# Antibody Fv mutants against a DUF427 domain protein

The site on this DUF427 domain-containing protein from Pseudomonadota posed a problem of mixed chemistry. Aromatic and aliphatic side chains on its strands lay beside proline-rich loops, exposed backbone and a short helix bearing a lysine. An antibody Fv had to cover the nonpolar surface while finding partners for the polar groups that it shielded from water.

Target sequence: MTHTAIWHGKVIAASDRTLEVGGYVYFPRESVQMELLTASARTADDLKCPHGVRFYDLADGGAVSKRAAWSYEAPQPAMKPVDHWIGFWEDVEIK

Starting Fv: VH: EVQLQQSGTVLARPGASVKMSCEASGYNFKRYAMHWLKKRPGQGLEWIGTINPSNGFTSYNQRFKGKAKLTAVTSTSTAYMELSSLTNEDSAVYYCTRMPLFPFSEDDSVYWGQGTTLTVSS VL: DIQMTQTTSSLSASLGDRVTISCRASQDIGNSLTWYQQKPDGTVKLLIYYATLLDSGVPSRFSGSGSGTDYSLTISNLEQEDVANYFCQQYYGDPLTFGGGTKLEIK

Folding the sequences together gives this model.
Amino acid sequence: MTHTAIWHGKVIAASDRTLEVGGYVYFPRESVQMELLTASARTADDLKCPHGVRFYDLADGGAVSKRAAWSYEAPQPAMKPVDHWIGFWEDVEIK
Amino acid sequence: EVQLQQSGTVLARPGASVKMSCEASGYNFKRYAMHWLKKRPGQGLEWIGTINPSNGFTSYNQRFKGKAKLTAVTSTSTAYMELSSLTNEDSAVYYCTRMPLFPFSEDDSVYWGQGTTLTVSS
Amino acid sequence: DIQMTQTTSSLSASLGDRVTISCRASQDIGNSLTWYQQKPDGTVKLLIYYATLLDSGVPSRFSGSGSGTDYSLTISNLEQEDVANYFCQQYYGDPLTFGGGTKLEIK
């Protein structure tokens, strides 16, 4: 599938190899401007996720969106297809 | 309230096939994966496979590839498991249980179906 | 496959006791371990996730410990409602695998 992720008017990911699961679109890691992402501090709630979730903050210049992206980095079988891929939510628009 | 209602007891002959169901209610069916588990007397639980009802993706334990087939119908919120080429080794109680697909799920509590007993008489 | 072993299949204790149930993995599973309680009526409840973290609503007399390959569930101040089968599950590797369970009874 083909999708573009747009954050504050900037294209931060674009791919023709996306996957949609439960209404969320996942981008291959190589298609994401990973330099804009910084791993968020892990919380106890994050450790409850059976898929080894890691959240990321988006930052570009003075703009910051905390925990606006995530990745499954130890997924159980249901989410293996998006192992280490990037999902976006919050103020990120998916087209 | 969340419920997983499994279909009733099945008696089958060797070589037959059976299709059992797990009807979900009280939650958004497409936001949770469904696991299927096998329990034989005197043995621990075995994971058979998992279906993601949002896209139909399935993953199987290698031991059950070719034995089990998982499907889901989102319009009725029902997951199905078909077991083929039955033998007495397939006699067991089978459970469905849900697993969250997303870290921000509103309800990540564990729910299991009541189990479906399958007896294969030789 | 990662094998999960609970060497004690049944355990009998008195009200108010402290009991410990062990679960051993055949390899390091990085605390990717869940403890479940199955009551006699068949209902299953999550107690502990990530080896040590209590699920919401679980009484504090339950605790999880361990790392690497060796994990334990401890029940303090044992109550009649704790009569159940307790089993561990690893979610580190594929396939998912379960311990054989430990049935706890009150004498």
């Amino acid at each position: 599938m083909t999708h573009t992720a747009i954050w504050h008017g900037k294209v931060i990911a674009a791919s023709d190899r996306t996957l949609e699961v439960g209404g969320y679109v996942y981008f291959p890691r190589e298609s994401v401007q990973m330099e804009l992402l910084t791993a968020s501090a892990r919380t106890a709630d994050d450790l409850k996720c059976p898929h080894g979730v890691r959240f990321y903050d988006l930052a570009d210049g003075g703009a910051v969106s905390k925990r606006a992206a995530w990745s499954y980095e130890a997924p159980q079988p249901a989410m293996k297809p998006v192992d280490h891929w990037i999902g976006f939510w919050e103020d990120v628009e998916i087209k | 309230e969340v419920q997983l209602q499994q279909s009733g007891t099945v008696l089958a002959r060797p070589g037959a096939s059976v299709k059992m169901s797990c009807e979900a209610s009280g939650y958004n069916f497409k936001r949770y994966a469904m696991h299927w588990l096998k329990k034989r007397p005197g043995q621990g639980l075995e994971w058979i496979g998992t279906i993601n009802p949002s896209n139909g993706f399935t993953s199987y334990n290698q031991r059950f590839k070719g034995k089990a087939k998982l499907t889901a119908v989102t319009s009725t919120s029902t997951a199905y498991m078909e077991l083929s080429s039955l033998t007495n080794e397939d006699s067991a109680v089978y459970y469905c249980t849900r697993m969250p697909l997303f870290p921000f799920s509103e309800d990540d509590s564990v729910y299991w179906g009541q189990g479906t007993t399958l007896t294969v008489s030789s | 496959d990662i094998q999960m072993t609970q060497t004690t299949s049944s355990l009998s204790a008195s009200l108010g006791d402290r009991v410990t149930i062990s679960c051993r993995a055949s390899q390091d599973i990085g605390n990717s371990l869940t403890w479940y309680q199955q009551k006699p009526d068949g209902t299953v409840k999550l107690l502990i996730y990530y080896a040590t973290l209590l699920d919401s609503g679980v009484p504090s007399r339950f605790s999880g410990s361990g790392s690497g390959t060796d994990y334990s569930l401890t029940i303090s101040n044992l109550e009649q409602e704790d009569v159940a089968n307790y089993f561990c599950q690893q979610y580190y590797g594929d396939p998912l695998t379960f311990g054989g369970g430990t049935k706890l009874e009150i004498k």

All structures and outcomes here were computed rather than measured, so even a believable effect on binding remains a prediction. HC and LC mark the binder's heavy and light chains, and numbering is sequential along each chain. Each mutant was compared with the baseline, the best design up to that point.

In the starting model, HC P103 and F104 of CDR-H3 lay against an aromatic patch that included target Y24, F55, W70 and W89. CDR-H2 reached target G22 and the loop from P77 to P81, which CDR-L3 approached at target Q76 and P77. CDR-L2 covered target L47, while LC D55 and HC D108 formed salt bridges with target K48.

## LC L96Y

LC L96Y was predicted to be harmful and was dropped. The CDR-L3 leucine had rested against target Q76 and P77, whereas the tyrosine mutant could not be placed reliably on the target. A rigid phenol ring may have been too large for the space beside this loop.

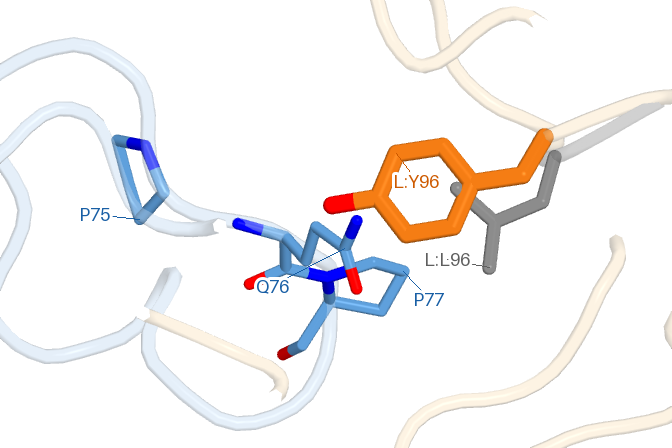
LC L96Y laid onto the earlier pose near target P75, Q76 and P77, with the old side chain in gray, the new one in orange and target residues in blue. The close-ups each come from a single predicted structure, whose polar contacts are dashed; only those that persist from model to model count as bonds in the text.

## LC Y50V

LC Y50V scored far below the baseline. The CDR-L2 tyrosine had offered a broad face to L47 on the target helix. With valine the binding mode became uncertain, plausibly because a short, branched side chain could not reach far enough to cover that leucine. Tyrosine stayed.

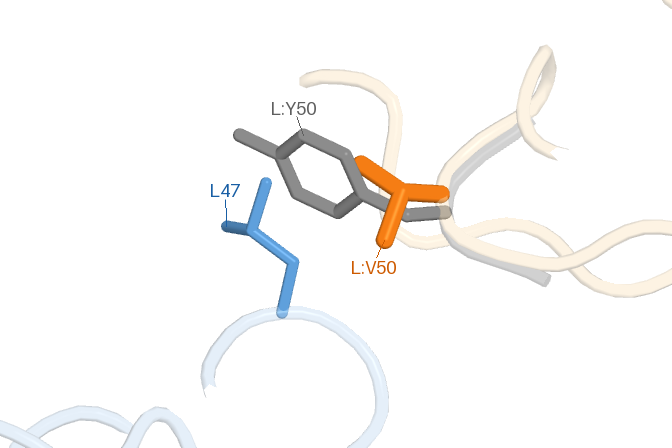
LC Y50V laid onto the earlier pose beside target L47.

## HC F57L

HC F57L was computed to be strongly unfavorable and was not kept. The CDR-H2 phenylalanine had lain against target P81, and the mutant gave no dependable model of the complex. Aromatic faces pair well with proline rings, so leucine may have preserved the hydrophobicity while losing the shape that mattered.

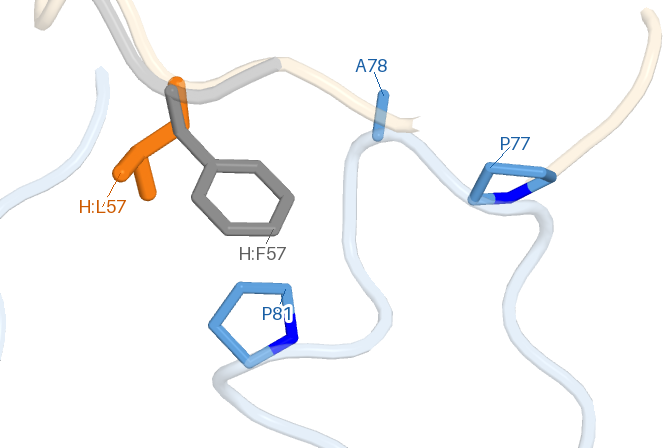
HC F57L laid onto the earlier pose near target P77, A78 and P81.

## HC N55L/LC T52S

HC N55L/LC T52S was expected to enhance affinity greatly and became the baseline. The CDR-H2 asparagine had only grazed target E20 and V21, but leucine settled against target L19, V21 and P81, a nonpolar patch better matched by hydrocarbon than by an amide. HC R31 and N52 also gained hydrogen bonds to the backbone of target G22 and A78, respectively, while HC M99 lost contact with target P50.

LC position 52, in CDR-L2, had no lasting target contact as either threonine or serine. The contacts therefore pointed to the leucine, although this mutant alone could not separate the two mutations.

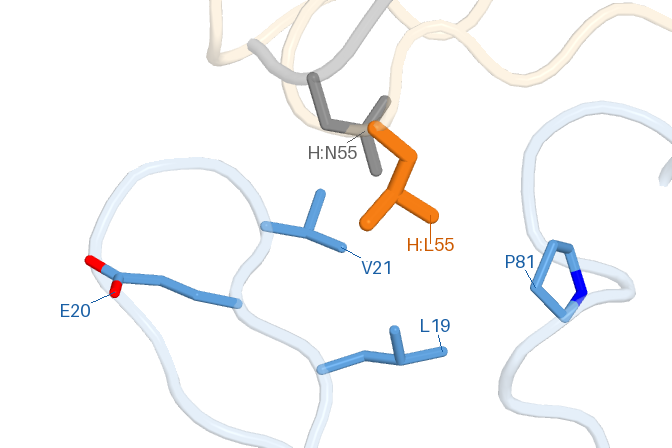
HC N55L with target L19, E20, V21 and P81.

## HC S109G

HC S109G was superior by the score and was carried forward. Neither serine nor glycine at this CDR-H3 position made steady contact with the target, so the contacts did not explain the gain. Glycine's extra backbone freedom might have eased the loop next to HC D108, but that is conjecture.

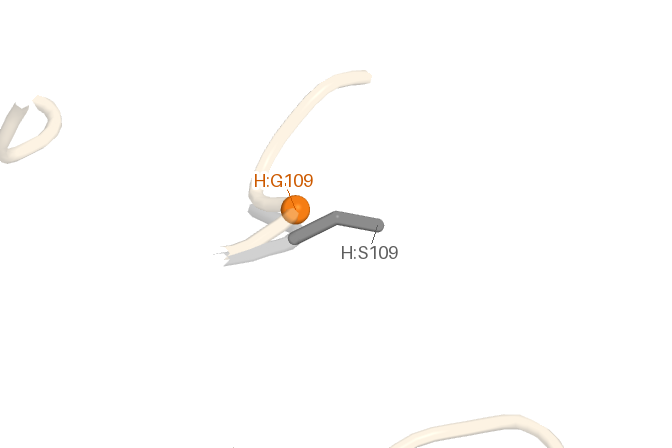
HC S109G, with no target residue close enough to be drawn.

## LC L53N

LC L53N was predicted to be harmless, with no clear benefit, and the baseline kept leucine. That CDR-L2 residue had leaned on target L47, which asparagine only brushed. Elsewhere, HC N52 came to rest against target A78. LC Y49 and Y50 also covered target L47, which may have made the leucine dispensable.

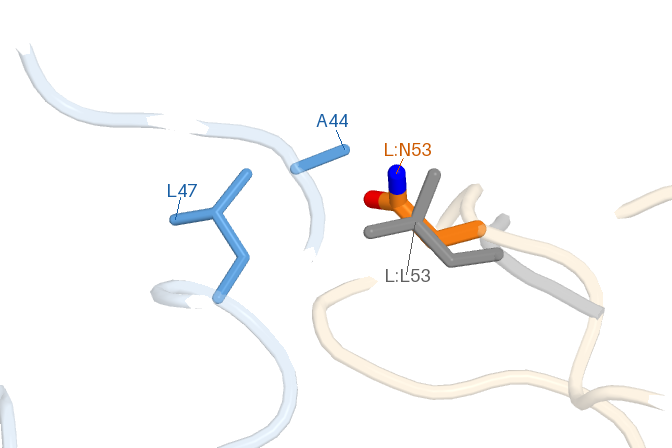
LC L53N beside target A44 and L47.

## HC L55N

The reversion HC L55N was expected to reduce affinity sharply. Leucine had bridged target L19, V21 and P81, and restoring asparagine left no trustworthy placement of the Fv. Because LC S52 was still present, this mutant isolated the leucine and supported the inference that covering the nonpolar patch had driven the gain from HC N55L/LC T52S. Leucine was retained.

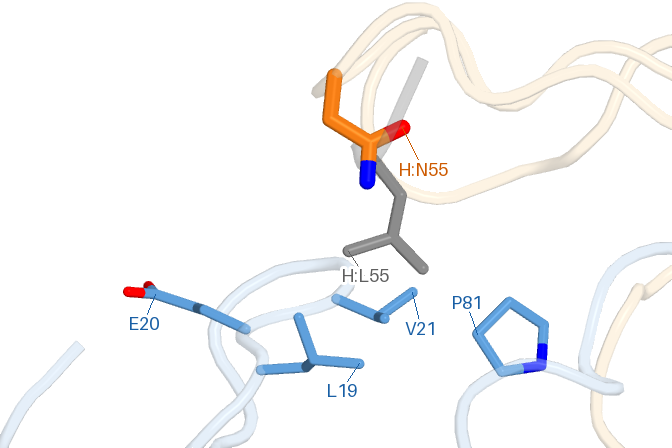
HC L55N laid onto the earlier pose near target L19, E20, V21 and P81.

## HC F102L

HC F102L scored above the baseline and replaced it. The CDR-H3 phenylalanine had spread across target V21, G22, Y24 and Y26, whereas leucine touched only Y24. Its neighbors shifted too: HC L101 gained target V21, and HC P103 gained target W70 while losing C49. The smaller side chain may have let the loop seat better as a whole, so that a residue with fewer contacts of its own was still preferred.

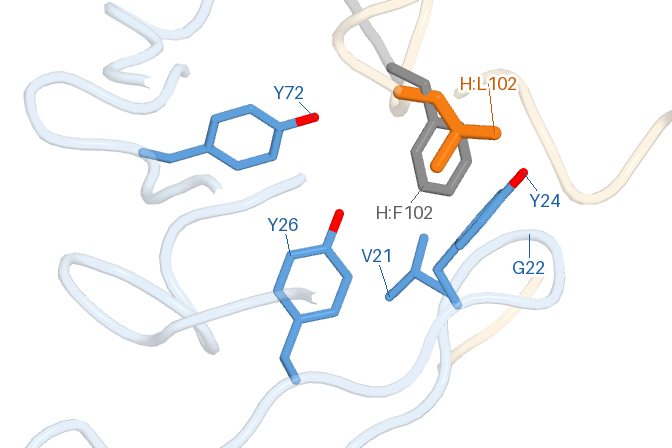
HC F102L with target V21, G22, Y24, Y26 and Y72.

## HC R31M/S59N

HC R31M/S59N was inferior by the score and was set aside. In CDR-H1, methionine stayed against target G22 but could not replace arginine's hydrogen bond to that residue's backbone. In CDR-H2, asparagine kept serine's contact with target P77 and added a hydrogen bond to its backbone, and LC L96 regained contact with the same proline. The lost bond may have been worth more than the new one, but neither mutation was tested alone.

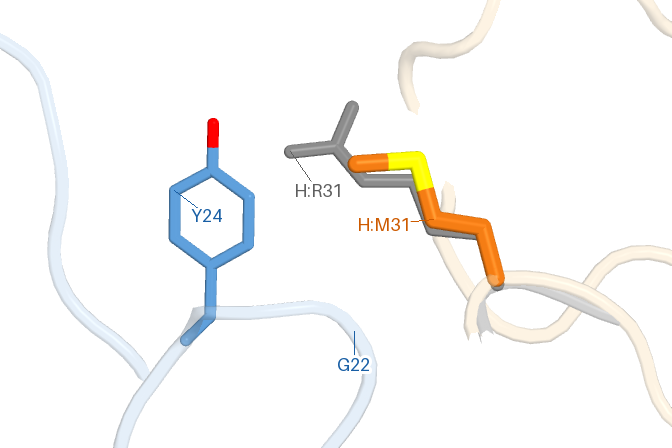
HC R31M near target G22 and Y24.

## LC D94M

LC D94M was computed to be highly unfavorable, and aspartate remained. Both side chains at this CDR-L3 position lay against target P77, but in the mutant HC T50 lost that proline and HC F57 lost target A78. The longer methionine may have nudged the target loop away from CDR-H2, outweighing any benefit of a more hydrophobic neighbor for the proline.

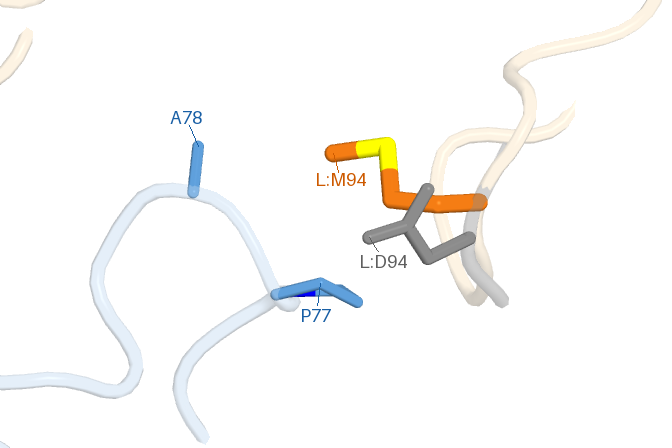
LC D94M near target P77 and A78, with the old binder laid onto the new pose.

## HC L55W/F57V

HC L55W/F57V fell far below the baseline in score and was discarded. Tryptophan kept leucine's contacts with target L19, V21 and P81, extended to E20, M79 and V82, and hydrogen-bonded to the E20 backbone. Valine, however, hardly reached target P81, where phenylalanine had covered both A78 and P81. HC T50 also lost target P77, and HC S54 lost its hydrogen bond to target G22.

Removing the phenylalanine ring was a likely cost, given the result for HC F57L. The bulky indole may also have displaced CDR-H2, but its own effect could not be separated.

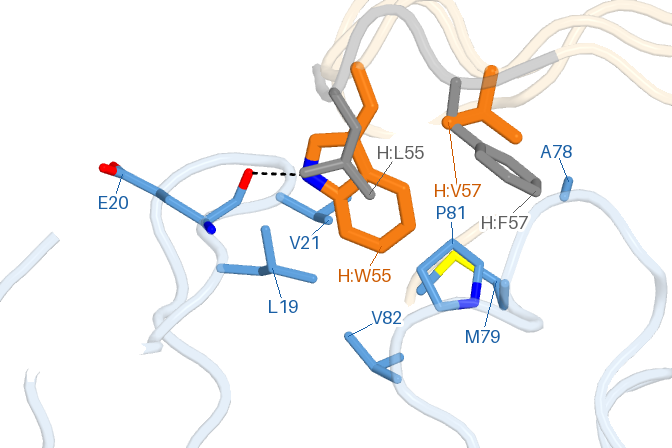
HC L55W/F57V with target L19, E20, V21, A78, M79, P81 and V82.

## HC S59L

HC S59L was predicted to be very harmful and was not adopted. Serine had sat against target P77. Leucine kept that contact and reached target K80, but HC T50 lost its hold on P77, as it had with LC D94M. This suggested that the space around the proline suited small side chains and that added bulk pushed other residues out of position.

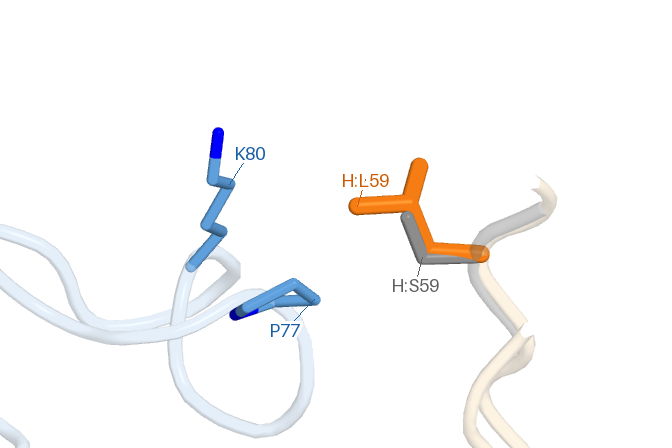
HC S59L beside target P77 and K80.

## HC S54V

With HC S54V, affinity was expected to drop steeply, so serine stayed. This CDR-H2 residue had touched target V21 and hydrogen-bonded to the G22 backbone. Valine, which has no hydroxyl, merely skimmed target E20 and V21, while HC R31 loosened its contact with target G22 and HC T50 lost target P77. The serine's hydrogen bond probably helped hold CDR-H2 in register.

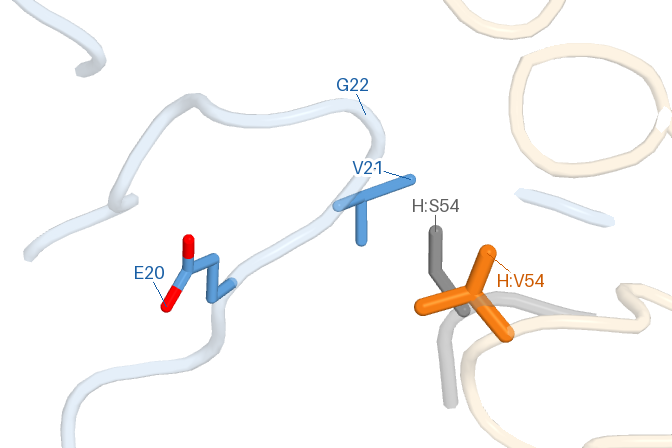
HC S54V near target E20, V21 and G22.

## LC D55E

LC D55E scored about level with the baseline, which was left unchanged. Aspartate and glutamate at this CDR-L2 position both formed a salt bridge with target K48. The flexible lysine could presumably accommodate the extra methylene as long as the negative charge remained.

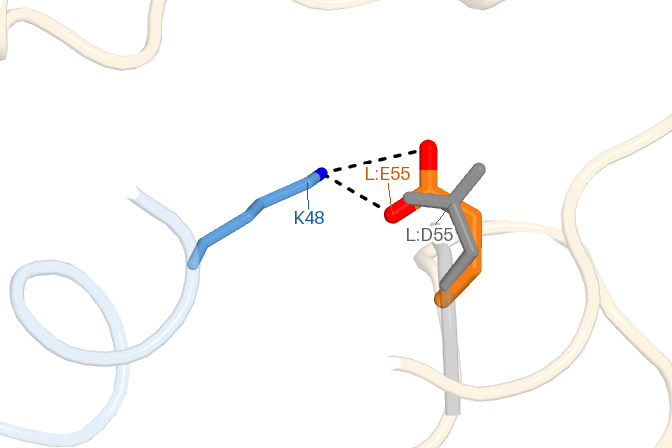
LC D55E with target K48.

## HC R31V/A33Q

HC R31V/A33Q was far inferior by the score and was not kept. Both mutations lay in CDR-H1. Valine still touched target G22 but gave up arginine's hydrogen bond to its backbone. Glutamine, replacing an alanine that had scarcely reached target A78, lay against that residue and hydrogen-bonded to target Q76.

Meanwhile HC M99 lost target H51 and Q76, and HC F104 lost target F55. Glutamine may have crowded CDR-H3, adding to the cost of the missing arginine, though the share of each mutation was unresolved.

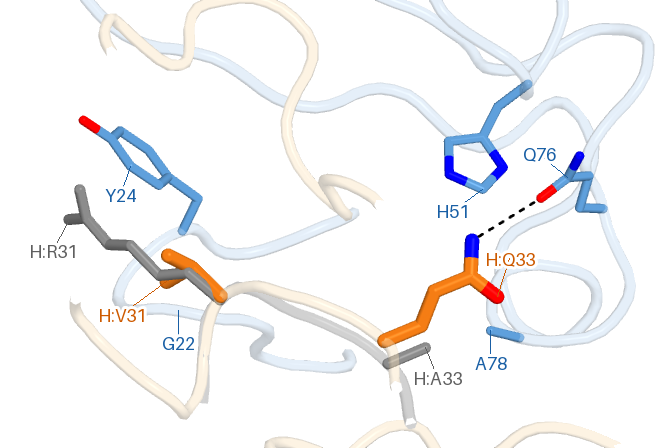
HC R31V/A33Q with target G22, Y24, H51, Q76 and A78.

## The resulting Fv

The best design carried HC N55L/F102L/S109G and LC T52S. It scored far above the starting Fv, and its interface was predicted with confidence.

Final Fv: VH: EVQLQQSGTVLARPGASVKMSCEASGYNFKRYAMHWLKKRPGQGLEWIGTINPSLGFTSYNQRFKGKAKLTAVTSTSTAYMELSSLTNEDSAVYYCTRMPLLPFSEDDGVYWGQGTTLTVSS VL: DIQMTQTTSSLSASLGDRVTISCRASQDIGNSLTWYQQKPDGTVKLLIYYASLLDSGVPSRFSGSGSGTDYSLTISNLEQEDVANYFCQQYYGDPLTFGGGTKLEIK

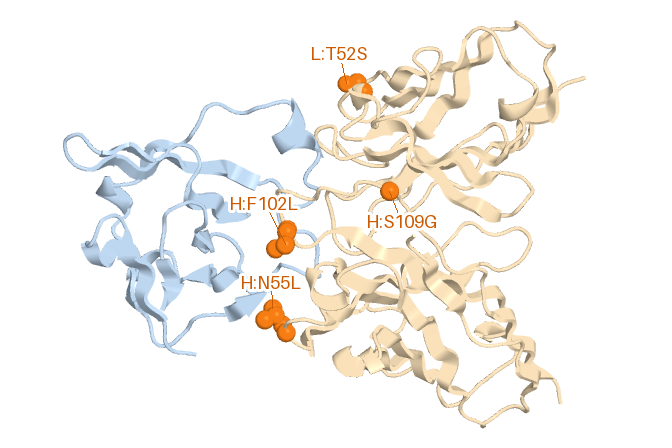
The final complex, with the target in pale blue, the binder in pale orange and side chains that differ from the start as orange spheres.

## What the predictions favor at this site

The predictions favored nonpolar coverage of target L19, V21 and P81 by leucine at HC 55, with aromatic rings at HC 57 against target P81 and at LC 50 against target L47. Leucine was preferred to phenylalanine at HC 102, beside target Y24, and glycine to serine at HC 109, away from the target. HC P103 and F104 covered the aromatic patch, and the backbone of HC P100 and L101 hydrogen-bonded to target H51 and Y72, though none of these binder residues was varied.

Among polar contacts, the models favored hydrogen-bond donors facing the target G22 backbone: serine at HC 54 and, on evidence from double mutants only, arginine at HC 31. Either acidic residue at LC 55 served target K48, and LC 53 tolerated asparagine.

The changes to avoid, by these predictions, were removing the rings at HC 57 or LC 50, returning HC 55 to asparagine, and adding bulk near target Q76 and P77 at HC 59, LC 94, LC 96 or possibly HC 33. New contacts at a mutated position were a poor guide when neighboring residues lost theirs.